# Mutating a minibinder against a peptidase

The target is a peptidase, or possibly one domain of it. Its site combines an exposed strand with a neighboring helix and loops, and the binder is a 91-residue miniprotein.

Target sequence: MIDTRDEMTWPDEHVVWQGIIDAAPEMSVPHAVHVFIFHTAKQLQSAVGQENIGGHSQAWNAPDSRGVAAVIMLNAEELYLSIVAHEASHVALYHHSGLEQTRVGARRWLKDHPESIAEMIGNLTALIWYGIPDLGSEQ

Starting binder: MRKVRLTVTVIFPKETAWEVFKHFVKRGVPEEFTVLPPPPGADPGLPLYEVQLLPEEELAREVARELVEVVRENYPEAADEVERQLRENLR

Modelled complex:
């Protein structure tokens, strides 16, 4: 996990911006995402260890004290709404499947609760999109 | 050295948030931005930010003034509220 800047010099010289997106700060369950924006797609690919990707996301069940239970990695060369939505969808689907600890199955839960998932995807995507810097419009 | 936490929760455009971010990266002050859901009825194009800065205690008032100045230069509508909140942080 990339650490905060106050514990390191700029914690990753390849990261141009980072911030937290907290779509539901009043909830006690996983609800926040740490977003990192790399300067280039190549730097993102190197950090993840995967070729030919424009974004990356990871999510887990055990949030930190701020409710952060996911990370989304983006790059400034390809900072498109479609990529944001793609990564937000991964996070939303993971958290919905992970919250079904007592469920009959993740597939059944997703089929039975489509509005909750759709709402989370939409809210997370919108909050990320209008809250992160527009690095592609630099003149 | 002892560090203090300055926190403001404020609506301003993401362009202003970017200028604040760049300023304190250059200043060498640790910073964290959290994007929060806007309050009901708010302009959906104006995000709500929680901005935290972690300056050394002896620099806290100077850093607070710098934050107000950056906001005033880039989005003066929010500057008085930012200043008000920072005064509460420094009481």
């Amino acid at each position: 996990m990339i650490d905060t800047r106050d514990e390191m010099t700029w914690p990753d010289e390849h990261v141009v911006w980072q911030g937290i997106i907290d779509a539901a700060p009043e909830m006690s369950v996983p609800h926040a995402v740490h977003v990192f924006i790399f300067h280039t797609a190549k730097q993102l690919q190197s950090a993840v260890g995967q070729e030919n990707i424009g974004g990356h996301s990871q999510a887990w069940n055990a949030p930190d004290s701020r409710g952060v239970a996911a990370v989304i990695m983006l790059n400034a060369e390809e900072l498109y709404l479609s990529i944001v939505a793609h990564e937000a969808s991964h996070v939303a689907l993971y958290h919905h499947s992970g919250l079904e600890q007592t469920r009959v199955g993740a597939r059944r839960w997703l089929k039975d609760h489509p509005e909750s998932i759709a709402e989370m995807i939409g809210n997370l995507t919108a909050l990320i999109w209008y809250g992160i810097p527009d690095l592609g419009s630099e003149q | 050295m002892r560090k203090v936490r300055l926190t403001v929760t404020v609506i301003f455009p993401k362009e202003t948030a970017w200028e604040v971010f760049k300023h304190f990266v250059k200043r060498g002050v640790p910073e964290e931005f959290t994007v929060l859901p806007p309050p009901p009825g708010a302009d959906p194009g104006l995000p709500l930010y929680e901005v935290q800065l972690l300056p050394e205690e002896e620099l806290a008032r100077e850093v607070a003034r710098e934050l107000v100045e950056v906001v005033r230069e880039n989005y003066p509508e929010a500057a008085d509220e930012v200043e008000r909140q920072l005064r509460e942080n420094l009481r």

All structures and outcomes here are computed predictions, untested by experiment. Each design mutates the template, meaning the best binder so far.

## Design 1

Binder Pro47 and Tyr49 rest against target Gly131, and Tyr49 hydrogen-bonds to its backbone. Should you prioritize proline 47 to alanine with tyrosine 49 to methionine?

Result: No, predicted binding falls sharply. The binder has no reliable placement. Losing the tyrosine's hydrogen bond may contribute, but either mutation could be responsible.

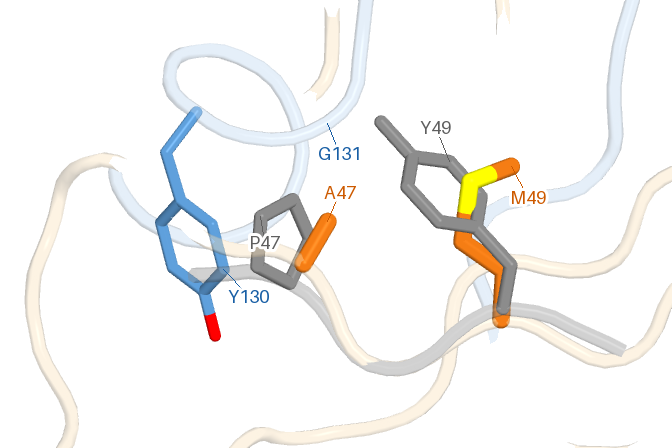
Proline 47 to alanine and tyrosine 49 to methionine on the earlier pose, with old side chains gray, new ones orange, and target Tyr130 and Gly131 blue. The close-ups each come from a single predicted structure, whose polar contacts are dashed; some don't hold up in repeat predictions, and the text doesn't count them.

## Design 2

Binder Gln52 has no lasting target contact. Does glutamine 52 to glutamate outperform the template?

Result: No, they are predicted to perform alike, and the template stays. Glutamate also finds no steady partner, which probably explains the tie.

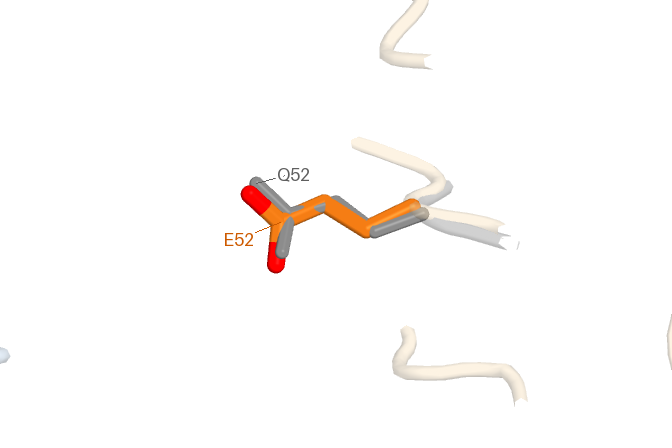
Glutamine 52 to glutamate, with no target residue close enough to show.

## Design 3

Binder Tyr49, on the third strand, touches and hydrogen-bonds to target Gly131. How does tyrosine 49 to leucine rate?

Result: Very harmful, by prediction. No dependable binding arrangement remains, plausibly because leucine lacks both the ring's reach and its hydroxyl.

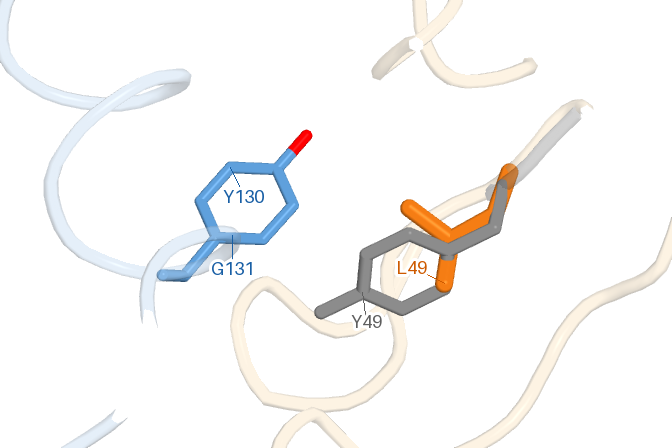
Tyrosine 49 to leucine on the earlier pose, beside target Tyr130 and Gly131.

## Design 4

Binder loop residue Pro37 lies against target Ala23 and Pro25, while binder Leu46 has no steady contact. Does proline 37 to arginine with leucine 46 to glutamate improve binding, or is it a liability?

Result: It is a large predicted liability. The binder's position becomes uncertain. Arginine may fit poorly in proline's compact spot, though neither mutation is tested alone.

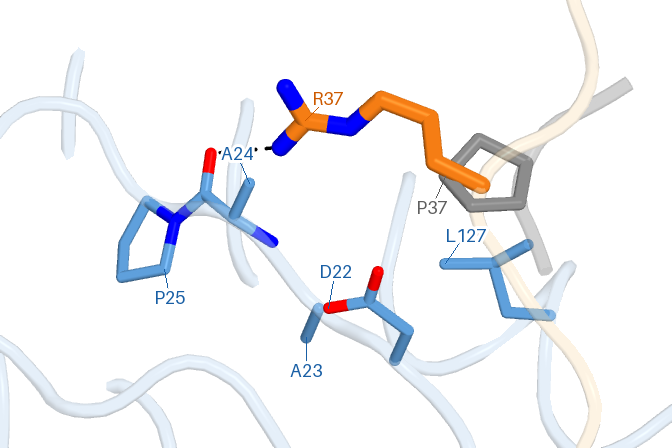
Proline 37 to arginine, near target Asp22, Ala23 and Pro25.

## Design 5

Binder Thr34 touches target Ile20. Binder Val35 pairs its backbone with target Ile20 and Asp22 and nestles against Ile21, Leu127 and Gly131. Would threonine 34 to alanine with valine 35 to glutamate be a gain or a loss?

Result: A heavy predicted loss. No convincing complex forms. Burying a charge among hydrophobic residues is a likely cause, although the alanine may share the blame.

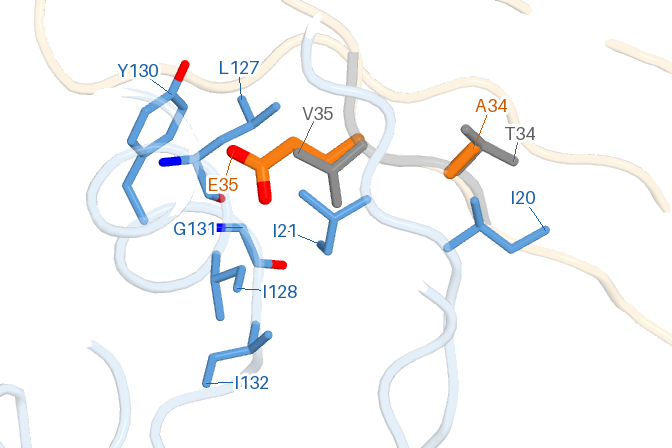
Threonine 34 to alanine and valine 35 to glutamate on the earlier pose, near target Ile20, Ile21 and Leu127.

## Design 6

Binder Phe21, on the first helix, leans on target Trp17. Should you prioritize phenylalanine 21 to tyrosine?

Result: No, modelled binding drops steeply on this template. The binder cannot be placed reliably, and the contacts do not explain why one hydroxyl costs so much.

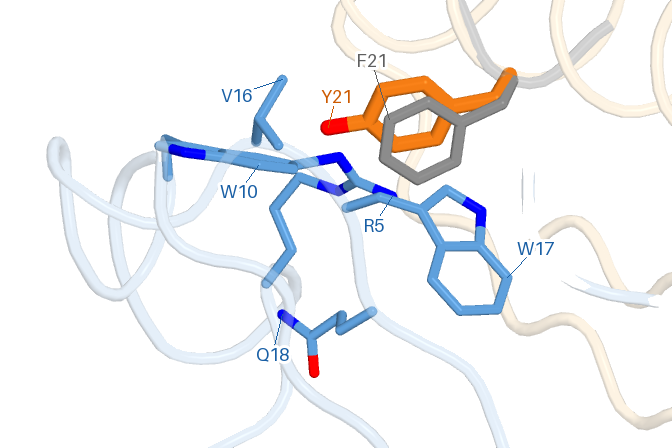
Phenylalanine 21 to tyrosine on the earlier pose, near target Val16, Trp17 and Gln18.

## Design 7

Binder Glu32 touches target Ile20 and forms a salt bridge with target Arg66. Does glutamate 32 to tryptophan outperform the template?

Result: No, it is predicted to underperform badly. Its placement is uncertain, perhaps because the rigid, bulky ring crowds the paired strands.

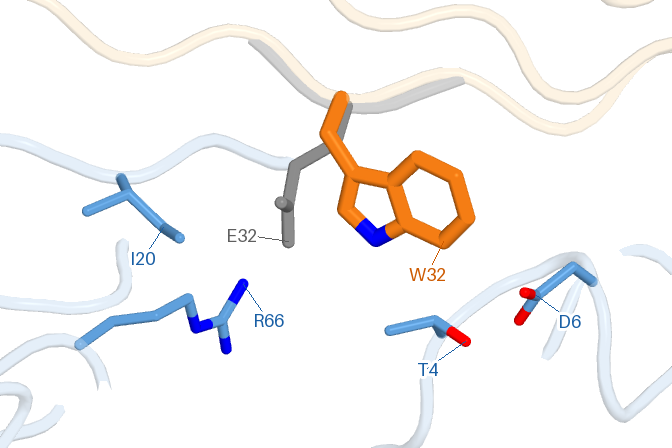
Glutamate 32 to tryptophan on the earlier pose, near target Ile20 and Arg66.

## Design 8

Binder Phe21 meets target Trp17, and binder Pro37 meets target Ala23 and Pro25. How does phenylalanine 21 to tyrosine with proline 37 to glutamine rate?

Result: Beneficial, by prediction, and this becomes the template. Tyr21 keeps the Trp17 contact and hydrogen-bonds to the backbone of target Gln18. Gln37 touches target Pro25, and binder Arg5 gains packing and a salt bridge with target Asp3. Since tyrosine alone fares poorly, replacing the rigid proline may let the binder settle where the hydroxyl finds a partner.

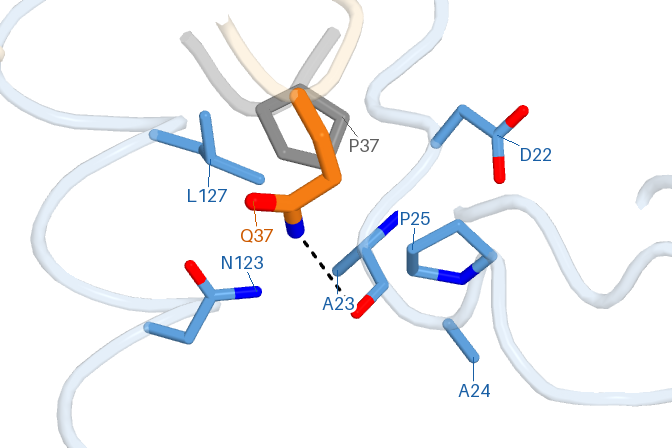
Proline 37 to glutamine, near target Ala23, Pro25 and Asn123.

## Design 9

Binder Gly28, in a loop, only grazes target Trp10. Does glycine 28 to phenylalanine improve binding, or is it a liability?

Result: It is a serious predicted liability. No clear binding mode emerges. The loop may need glycine's flexibility or lack room for a ring.

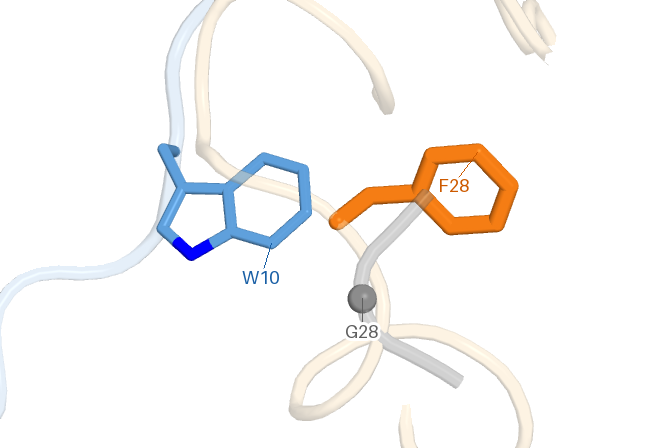
Glycine 28 to phenylalanine on the earlier pose, beside target Trp10.

## Design 10

Binder Tyr21 engages target Trp17 and the Gln18 backbone. Would tyrosine 21 to glutamine be a gain or a loss?

Result: A large computed loss. Glutamine keeps both contacts, but the binder shifts and its Arg5 leaves target Asp3. The broad aromatic face seems to matter beyond the hydrogen bond.

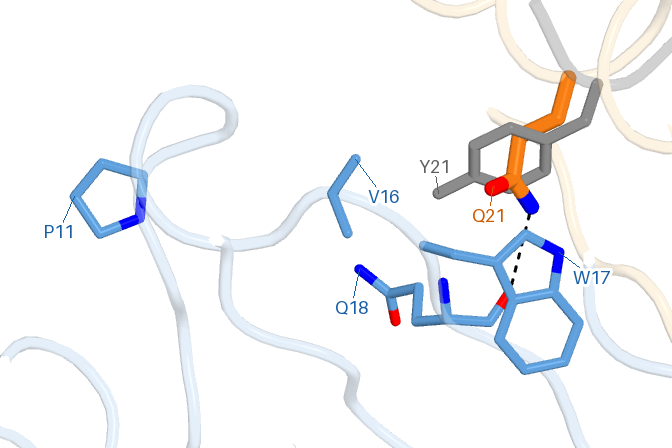
Tyrosine 21 to glutamine, near target Trp17 and Gln18.

## Design 11

Binder Tyr21 offers its ring to target Trp17 and a hydrogen bond to target Gln18. Should you prioritize tyrosine 21 to phenylalanine?

Result: No, expected binding falls greatly. Without the hydroxyl, the binder has no trustworthy placement. This variant is the starting binder with only Gln37 added, so the two mutations of design 8 appear to need each other.

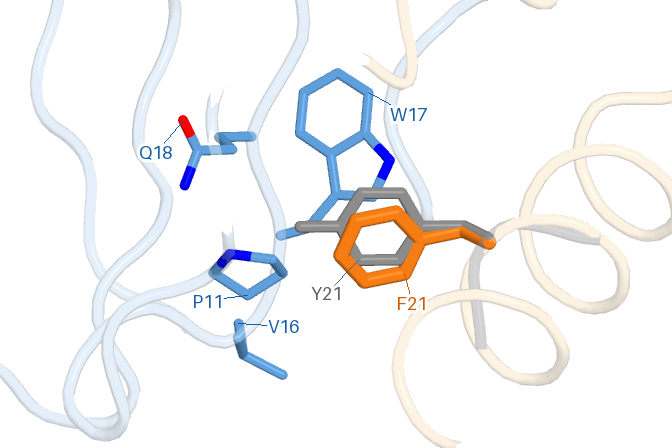
Tyrosine 21 to phenylalanine on the earlier pose, near target Trp17 and Gln18.

## Design 12

Binder Thr7, on the first strand, has no steady target contact, and binder Gly28 brushes target Trp10. Does threonine 7 to isoleucine with glycine 28 to arginine outperform the template?

Result: No, it falls far short in prediction. The complex is poorly defined. This fits a need for glycine in the loop, though Ile7 may also hurt.

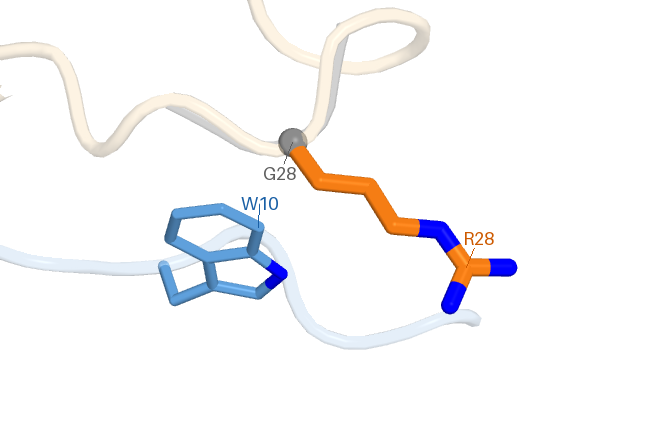
Glycine 28 to arginine on the earlier pose, beside target Trp10.

## Design 13

Binder Phe33 pairs backbone to backbone with target Ile20. How does phenylalanine 33 to tyrosine rate?

Result: Strongly harmful, as modelled. The binder loses its defined position. Tyrosine could make the same backbone bond, so that contact does not explain the drop.

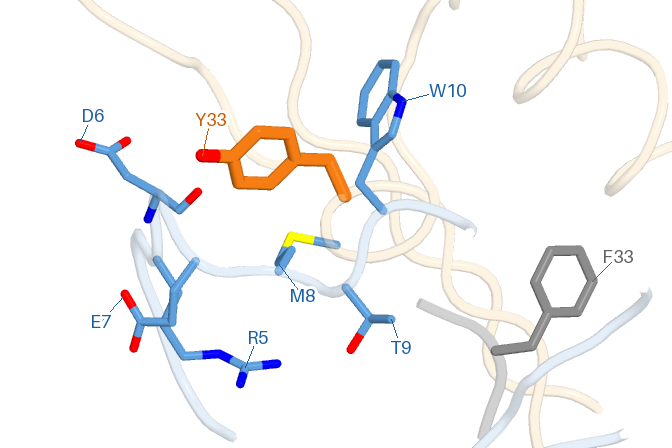
Phenylalanine 33 to tyrosine on the earlier pose, near target Met8, Thr9 and Trp10.

## Design 14

Binder Glu32 now forms salt bridges with target Arg5 and Arg66 and touches target Met8 and Ile20. Does glutamate 32 to methionine improve binding, or is it a liability?

Result: It improves predicted binding and becomes the template. Met32 lies over target Gly19 and Ile20. Binder Trp18 gains contact with target Val16, while binder Arg5 stops packing against target Asp3. A flexible nonpolar chain may suit this surface better than a charge or tryptophan's bulk.

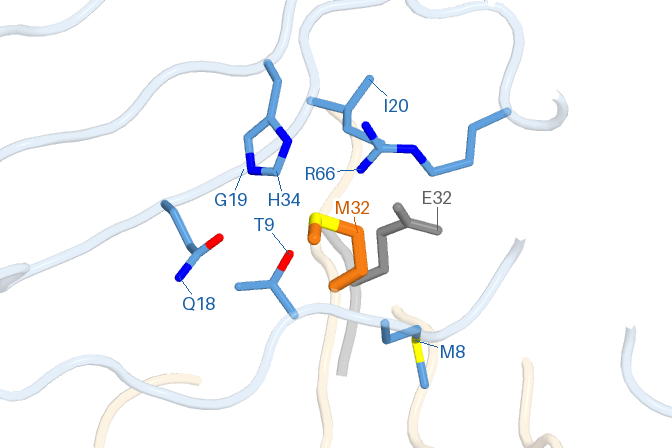
Glutamate 32 to methionine, near target Gly19, Ile20 and Arg66.

## Design 15

Binder Ala17, on the first helix, has no lasting target contact, and binder Glu31 skims target Met8 and Thr9. Would alanine 17 to glutamine with glutamate 31 to isoleucine be a gain or a loss?

Result: A major predicted loss. The binder shifts, and Ile31 pairs its backbone with target Asp22, suggesting that the strands slip out of register. Binder Lys14, Trp18 and Met32 lose their respective contacts with target Ile132, Val16 and Ile20.

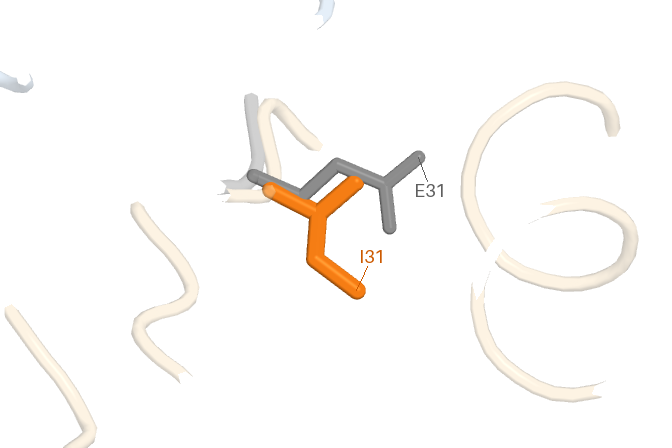
Glutamate 31 to isoleucine, with the old binder laid onto the new pose and no target residue close enough to show.

## Design 16

Binder Glu31 lightly touches target Met8 and Thr9, while binder Gln52 has no steady target partner. Should you prioritize glutamate 31 to isoleucine with glutamine 52 to glutamate?

Result: No, predicted binding falls. Ile31 only grazes target Met8, although Glu52 gains a salt bridge with target Arg66 and binder Met32 reaches target Gln18. Glu52 is neutral on the starting template, which tentatively points to Ile31 as the cost.

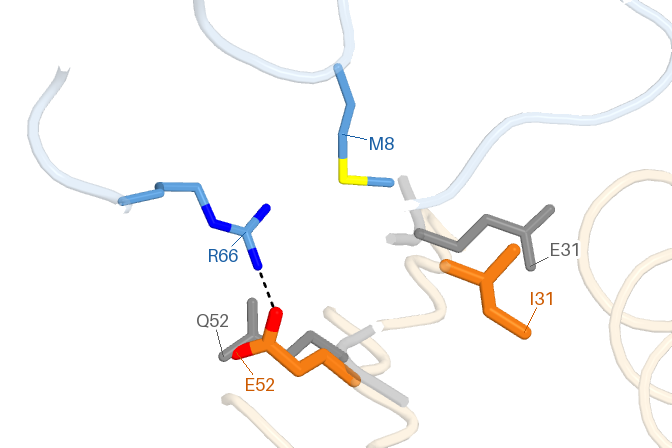
Glutamate 31 to isoleucine and glutamine 52 to glutamate, near target Met8 and Arg66.

## Design 17

Neither Ala17 nor Lys26 on the binder's first helix steadily touches the target. Does alanine 17 to glutamine with lysine 26 to glutamate outperform the template?

Result: No, it is expected to underperform by far. Gln17 touches and hydrogen-bonds to target Trp17, binder Tyr21 reaches target Val16, and Glu26 finds no target partner. Binder Gln37 loses the template's hydrogen bond to target Asn123, possibly part of the cost.

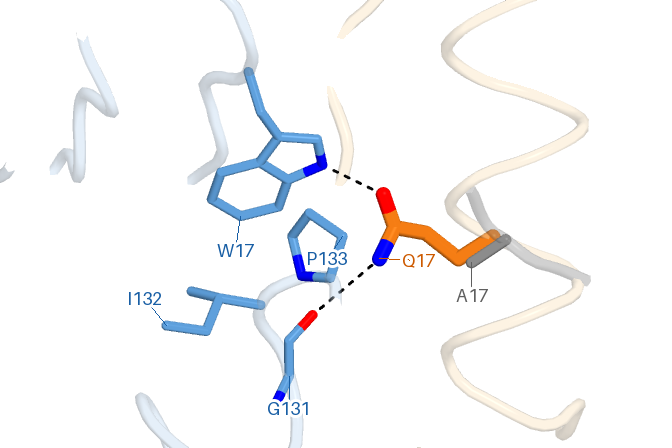
Alanine 17 to glutamine, near target Trp17, Ile132 and Pro133.

## Design 18

Binder Ala17 makes no steady target contact. How does alanine 17 to glutamine rate alone?

Result: Very harmful, by prediction. Gln17 again touches and hydrogen-bonds to target Trp17, but binder Trp18 loses target Val16. Every design with Gln17 fares much worse, suggesting that the longer side chain disturbs how the helix sits.

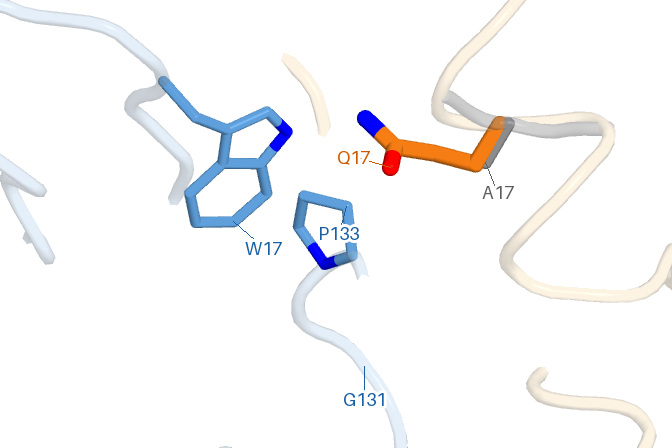
Alanine 17 to glutamine, near target Trp17, Gly131 and Pro133.

## What this target wants

The best is design 14, predicted to be far better than the start. It carries phenylalanine 21 to tyrosine, glutamate 32 to methionine and proline 37 to glutamine.

Final binder: MRKVRLTVTVIFPKETAWEVYKHFVKRGVPEMFTVLQPPPGADPGLPLYEVQLLPEEELAREVARELVEVVRENYPEAADEVERQLRENLR

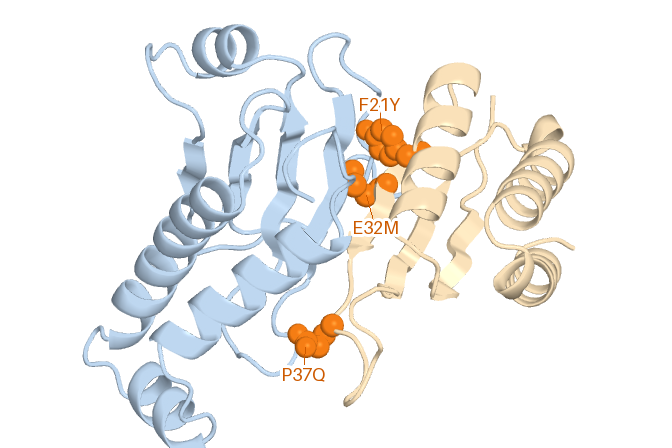
The final complex, with the target pale blue, the binder pale orange, and side chains that differ from the start as orange spheres.

The predictions favor a binder strand that pairs through Phe33 and Val35 with the backbone of target Ile20 and Asp22, with flexible, nonpolar Met32 and compact, hydrophobic Val35 covering the nearby surface. Aromatic binder residues Trp18 and Tyr21 meet target Trp17. Tyr21 helps only alongside binder Gln37, which hydrogen-bonds to target Asn123 in the final complex. Binder Lys14 and Tyr49 supply hydrogen bonds to the target backbone around Gly131.

They also favor keeping the binder's Ala17 and Gly28 small and retaining Glu31. They disfavor tryptophan at 32, tyrosine at 33, loss of the tyrosines at 21 and 49, and probably a charge at 35. An extra hydrogen bond or salt bridge does not by itself ensure better predicted binding.